Nanobody design against a cupin domain-containing protein from Ideonella sp.

This site on the Ideonella cupin poses a problem of mixed chemistry. Aspartates and glutamates surround small hydrophobic patches, with arginines close by, so a binder must cover nonpolar surface without stranding charged groups. All structures and changes in binding described here are computed, not measured.

Target: MSQATPAVIRFDPAPAAAPEIDHPRPERREVGDPERRTWVLYDNAAEGLATGIWECDPGQWKIEFGPREHEYFIVLDGLCRVHDAAGRVESFGPGQAVFLPPNFKGSFEVVERMRKHFVIVER

Starting nanobody: EVQLVESGGGLVQAGGSLRLSCVASGITSKLLYMAWYRQPPGNERDWVATIMVNSIAYADSVKGRFTVSRDNAKNTLYLQMNSLEPEDTATYYCWDRFMRIWGQGTLVTVSS

Predicted structure:
Amino acid sequence: MSQATPAVIRFDPAPAAAPEIDHPRPERREVGDPERRTWVLYDNAAEGLATGIWECDPGQWKIEFGPREHEYFIVLDGLCRVHDAAGRVESFGPGQAVFLPPNFKGSFEVVERMRKHFVIVER
Amino acid sequence: EVQLVESGGGLVQAGGSLRLSCVASGITSKLLYMAWYRQPPGNERDWVATIMVNSIAYADSVKGRFTVSRDNAKNTLYLQMNSLEPEDTATYYCWDRFMRIWGQGTLVTVSS
């Protein structure tokens, strides 16, 4: 008896499904009130893993990662900056990748409307 | 304002059942990545269950006894707790991963 063979999941540049839309919480906003658009293409709750496509309009808000929270993303379009607690700022454009480690505190800035592919893990 | 508000906690005898609710208000991610945690008195917050778009997982200590579900039309996450044990006594919190918000908690006390 065979199990169904797992299939790859395409990250389609033009996803057919509508995204889930949200905005940064008011108390965390630093610049603007950007619309964020999320497509979760795969998740595995047992591994605390979700991956997909994310878009965001320009803006800036505070972020704080938990002690078991990890995120990798690669920028496909646009420009973002990550501000850390020491005041250091890093910019990321198309083709550049980022890893946000556990306990990271800082701010996420979208300079130009951007799209990223993300993988998050929280075990 | 975005908020998560838990309810449904209370005092119950061992072997009993409770259903907790977590109502999301304001702009949310439609409950795409939600979790239940609990904090026993004097202890750290422990993971209980996670529900994502297409998957659900439970801590070993609650498997078979607890069931998480959601009703997106009501922006509500549920935790059905059956066969409760004194060790389940804790303040229960819901968590929205994408909005990065915690609820205020609801106390569950299980007496023997």

Numbering is sequential along each chain, rather than by an antibody scheme. Substitutions are always in the nanobody, and the cupin's residues are labelled as the target's. Each mutant is made from, and compared with, the best design so far, called the incumbent.

1. S29R/L32F alters CDR1, where Ser29 grazes target Glu20 and Asp22, and Leu32 rests on that glutamate. Predicted affinity is much higher, and the mutant becomes the incumbent. Arg29 lies along target residues 20–22 and forms a salt bridge with Asp22, while Phe32 additionally reaches target Thr38 and Val40. Charge pairing and wider nonpolar coverage may both contribute.

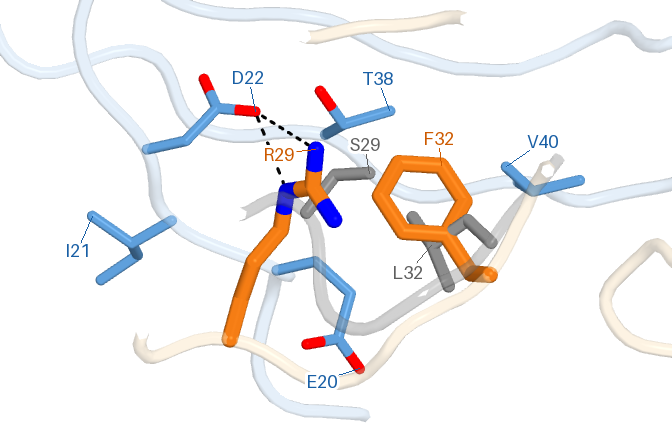
S29R/L32F near target Glu20, Asp22, Thr38 and Val40, with old side chains gray, new ones orange and target residues blue. In every panel, a dashed line is a polar contact in that particular model; the description keeps to bonds found in a majority of the models.

2. T28P/S55T/F98K spans all three CDRs. Thr28 has no steady contact, Ser55 hydrogen-bonds to target Asp43 and the Ala45 backbone, and Phe98 covers target Thr38 and Ile120. The mutant comes out far behind in the prediction. Pro28 stays uninvolved and Thr55 keeps the hydrogen bonds. Lys98 pairs with target Asp22 but leaves Ile120, so lost hydrophobic cover is one plausible cost.

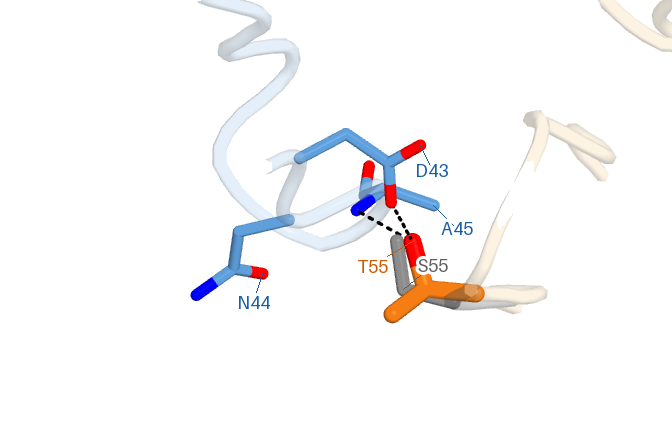
S55T with target Asp43, Asn44 and Ala45.

3. In A57G/R100Q, CDR2's Ala57 starts against target Ala45 and Ala46, while CDR3's Arg100 touches target Phe65 and forms a salt bridge with Glu69. Predicted binding is improved, and both substitutions are kept. Gly57 makes little contact. Gln100 gives up the salt bridge, keeps backbone bonds involving target Arg25 and Glu64, and adds a hydrogen bond to target Arg28. A neutral amide may sit more comfortably near these arginines.

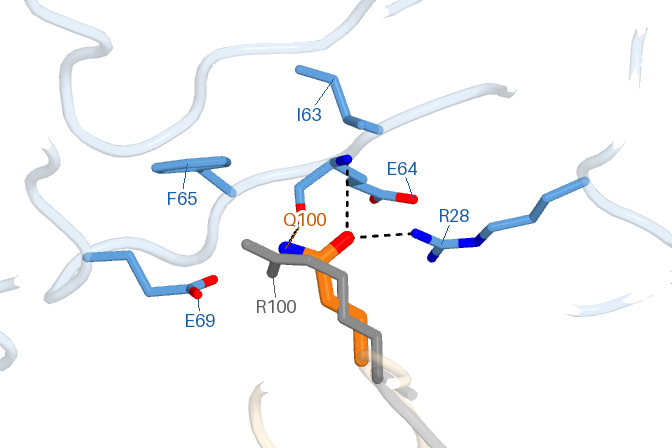
R100Q with target Arg28, Glu64, Phe65 and Glu69.

4. R29L/M99Y replaces the arginine paired with target Asp22 and a CDR3 methionine lying against target Asp22 and Arg25. This is expected to hurt greatly. Tyr99 keeps the methionine's contacts, but Leu29 finds no steady partner. The missing charge pair is the likelier cause, though the tyrosine may share the blame.

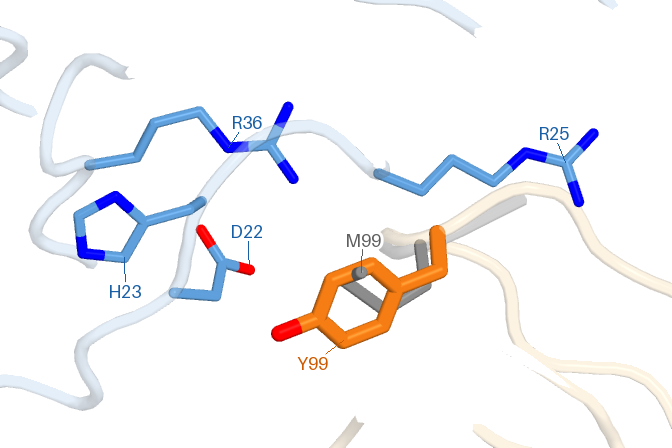
M99Y with target Asp22, His23 and Arg25.

5. N54Y/I56A changes CDR2, where Asn54 bonds through its backbone to target Asp43 and Ile56 only brushes target Ala45 and Ala46. Predicted binding is essentially unchanged, and the incumbent stays. Tyr54 keeps that bond and adds contacts with target Val40 and Tyr42, while Ala56 remains peripheral. The binder's Ser55 loses some packing, which may offset the gain.

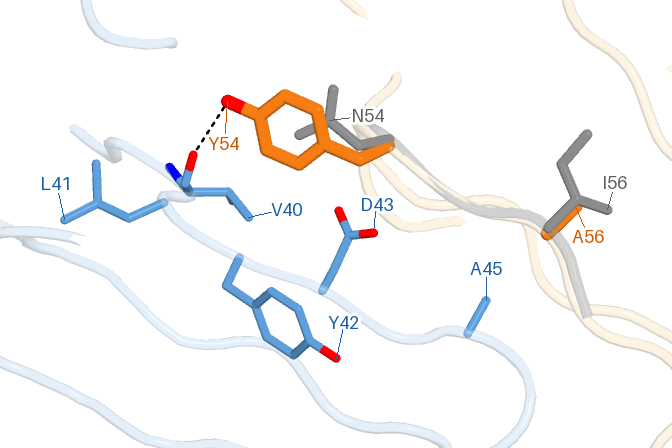
N54Y/I56A with target Val40, Tyr42, Asp43 and Ala45.

6. K30S/M99Q/I101L replaces Lys30, which lies against target Glu20, Met99, beside target Asp22 and Arg25, and Ile101, also on that arginine. The mutant is expected to be a stronger binder and takes over as incumbent. Ser30 adds a side-chain hydrogen bond to target Glu20, Gln99 bonds to the backbone of target His23 and Arg25, and Leu101 keeps the isoleucine's contact. Well-placed polar groups probably explain the gain, although no substitution is isolated.

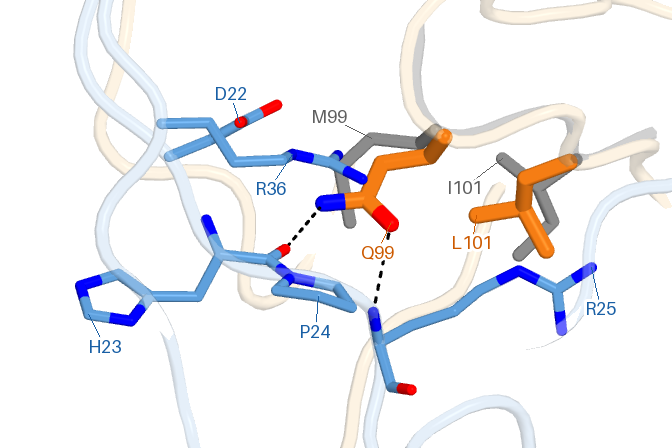
M99Q/I101L with target Asp22, His23 and Arg25.

7. G57A/L101I restores two starting residues, replacing a glycine that hardly reaches target Ala45 and Ala46 and a leucine on target Arg25. Predicted affinity is lower. Ala57 regains its packing and Ile101 still meets the arginine, but the binder's Tyr33 and Arg97 lose bonds to target Glu122 and Glu71, respectively. A small shift in the pose may be responsible.

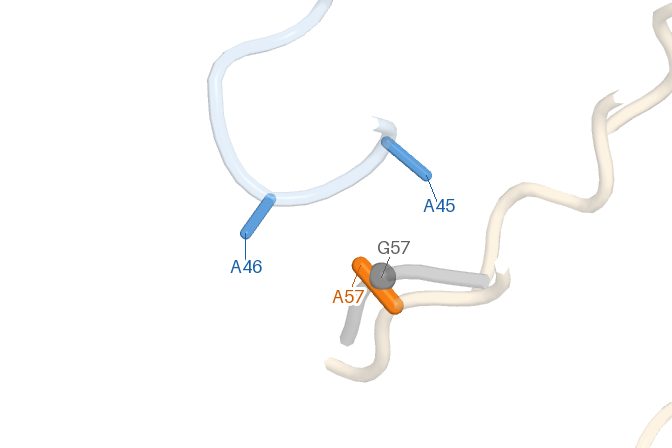
G57A with target Ala45 and Ala46.

8. M52E/Q99W changes CDR2's Met52, which spreads over target Asp43, Ala45 and residues 48–50, and Gln99, which bonds to the target backbone. Predicted binding is sharply reduced. No reliable pose emerges, so new contacts are unknown. Glutamate could be repelled by target Asp43, and tryptophan cannot reproduce the amide's bonding.

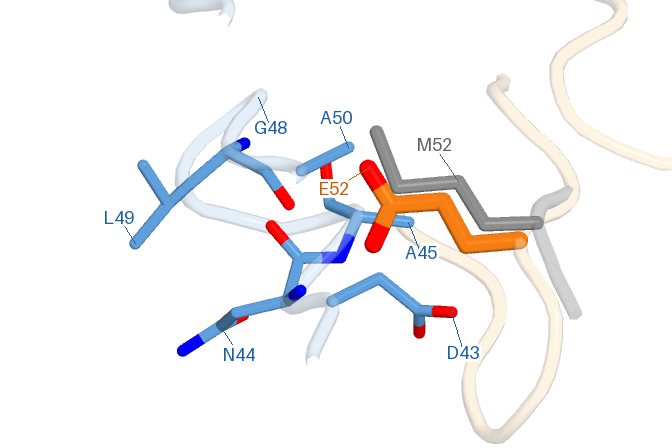
M52E, overlaid on the incumbent's pose, with target Asp43, Ala45 and Leu49.

9. M52I/N54S alters the same broadly packed methionine and the asparagine whose backbone binds target Asp43. The mutant comes out about level in the prediction and is not adopted. Ile52 touches only target Asp43 and Ala45, while Ser54 adds a side-chain bond to that aspartate. The two effects may cancel, or both may be small.

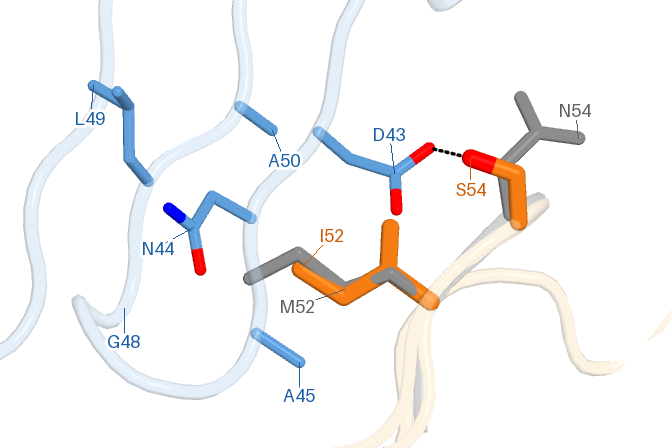
M52I/N54S with target Asp43, Ala45 and Leu49.

10. Y33F/L101W removes the hydroxyl from CDR1's Tyr33, which rests on target Ala50 and hydrogen-bonds to Glu122, and enlarges the leucine on target Arg25. A much weaker binder is expected. Phe33 touches target Ala50 and Ile120 but loses the hydrogen bond. Trp101 extends to target Glu27, while the binder's Gln99 loses packing against target Arg25. Both the missing bond and crowding in CDR3 could matter.

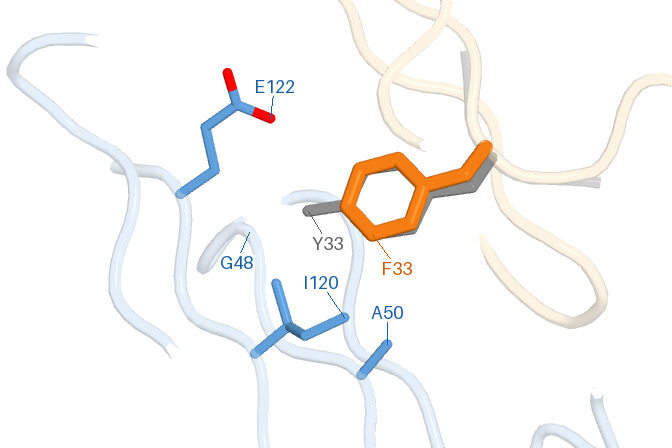
Y33F with target Ala50, Ile120 and Glu122.

11. R97M/L101Y replaces CDR3's Arg97, which bridges target Glu69 and Glu71 and lies on Ile120, along with the leucine on target Arg25. Predicted affinity is far lower. Met97 touches target Glu69 and Ile120, and Tyr101 stays on the arginine. Methionine supplies the packing without the charge, probably leaving the two carboxylates poorly compensated.

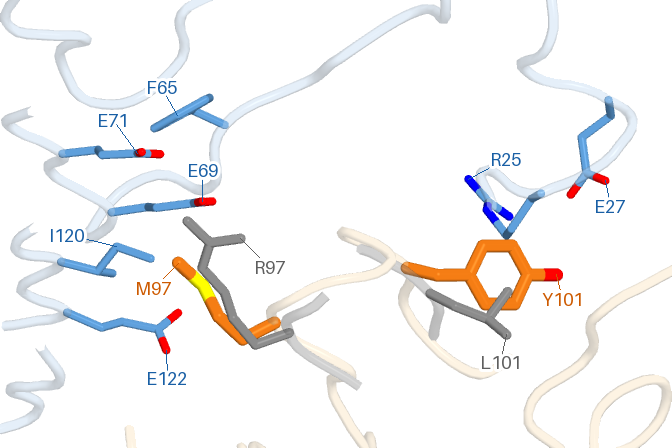
R97M/L101Y with target Arg25, Glu69, Glu71 and Ile120.

12. S30Y/M52R changes the serine bonded to target Glu20 and the methionine covering target Ala45 and residues 48–50. The prediction puts this mutant far behind. Tyr30 lies along target residues 20–22 without the Glu20 hydrogen bonds, and Arg52 forms salt bridges with target Asp43 and Glu122. However, the binder's Phe32 leaves target Thr38 and Val40, suggesting that the larger side chains displace useful packing.

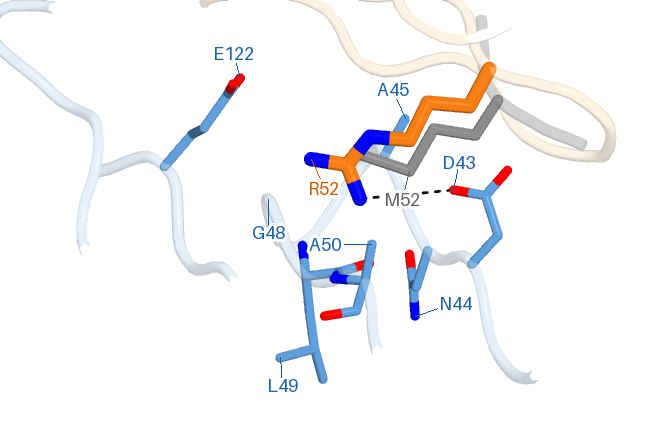
M52R with target Asp43, Ala45, Leu49 and Glu122.

13. I56Y/R97H substitutes the isoleucine at the fringe of target Ala45 and Ala46 and the arginine bridging target Glu69 and Glu71. Predicted binding is reduced. Tyr56 remains marginal, while His97 touches target Glu69 and Ile120 without either salt bridge. Histidine is shorter and mostly neutral, so, as with Met97, missing charge is the likely problem.

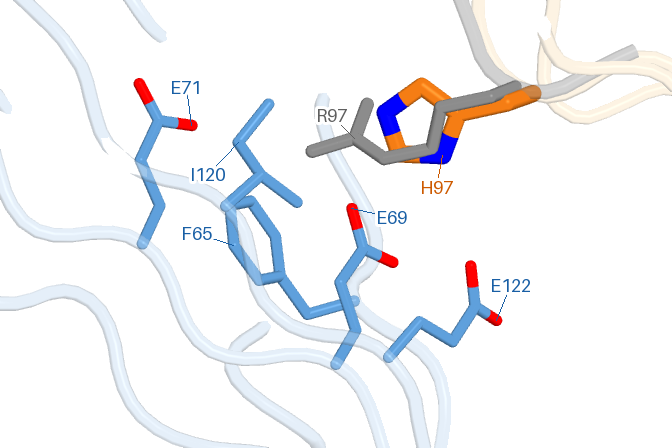
R97H with target Glu69, Glu71 and Ile120.

14. Y33F/Q99Y replaces the tyrosine bonded to target Glu122 and the glutamine bonded to the backbone of target His23 and Arg25. The pair is expected to hurt. Phe33 retains only target Ala50, and Tyr99 lies against target Asp22 and Arg25, keeping just its main-chain bond. Both positions lose side-chain hydrogen bonds, and either loss could account for the result.

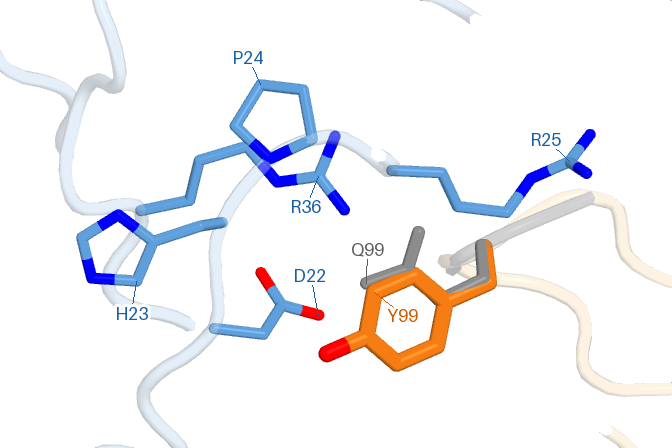
Q99Y with target Asp22, His23 and Arg25.

15. Y33S/S55I alters Tyr33, on target Ala50 and Glu122, and Ser55, bonded to target Asp43 and Ala45. Predicted affinity falls steeply, and the model settles on no dependable pose. Ser33 is probably too short to replace the ring, and Ile55 has no hydroxyl to offer the aspartate.

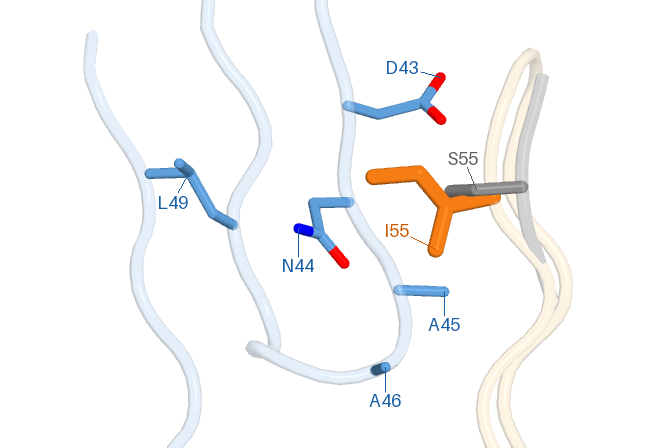
S55I, overlaid on the incumbent's pose, with target Asp43, Asn44 and Ala45.

16. Y33E/T50V/S55L changes the same tyrosine and serine, plus CDR2's Thr50, which touches target Ala45. The mutant is expected to be a far weaker binder, and its placement is too uncertain to assign contacts. Glu33 would bring negative charge near target Glu122, and Leu55 lacks the serine's hydroxyl. The effect of Val50 cannot be separated out.

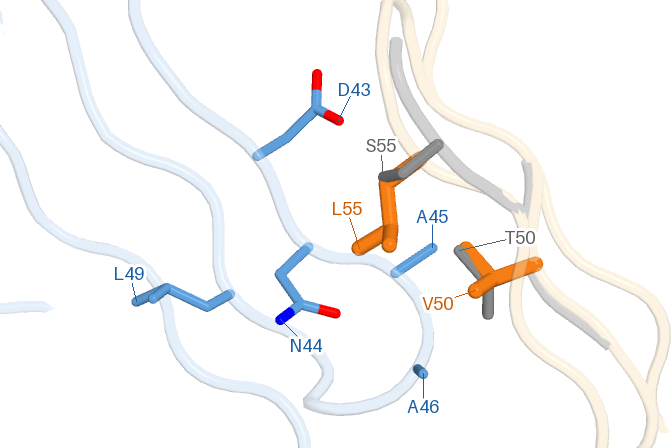
T50V/S55L, overlaid on the incumbent's pose, with target Asp43, Ala45 and Ala46.

The best design is mutant 6, which carries S29R/K30S/L32F/A57G/M99Q/R100Q/I101L. Its interface is confidently modelled, and its predicted affinity is much higher than that of the starting nanobody.

Final nanobody: EVQLVESGGGLVQAGGSLRLSCVASGITRSLFYMAWYRQPPGNERDWVATIMVNSIGYADSVKGRFTVSRDNAKNTLYLQMNSLEPEDTATYYCWDRFQQLWGQGTLVTVSS

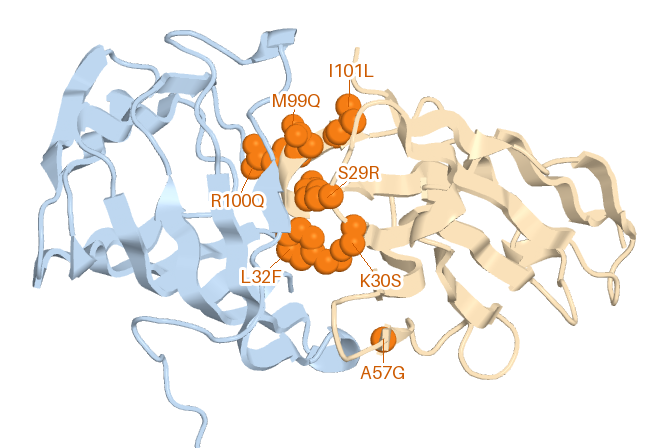
The final complex, with the target pale blue, the binder pale orange and side chains that differ from the start as orange spheres.

Because substitutions come in groups, each positional preference is an inference. The predictions favor arginine at binder position 29, facing target Asp22, and at 97, facing target Glu69 and Glu71. They favor hydroxyls at Ser30, Tyr33 and Ser55, serving target Glu20, Glu122 and Asp43, respectively. Phe32 and Phe98 cover the target patch around Thr38, Val40 and Ile120, while position 52 suits an uncharged aliphatic side chain. Near target Arg25 and Arg28, the preference is for glutamines at binder positions 99 and 100, followed by leucine at 101. Gly57 accompanies the better designs, and positions 54 and 56 appear more tolerant.

The predictions argue against charge at binder positions 52 and 98, aromatic bulk at 30, 99 and 101, and removal of the arginines or hydroxyls above. Extra salt bridges do not rescue the mutants that lose hydrophobic packing, so the favored design pairs the target's acidic groups while keeping its nonpolar patches covered.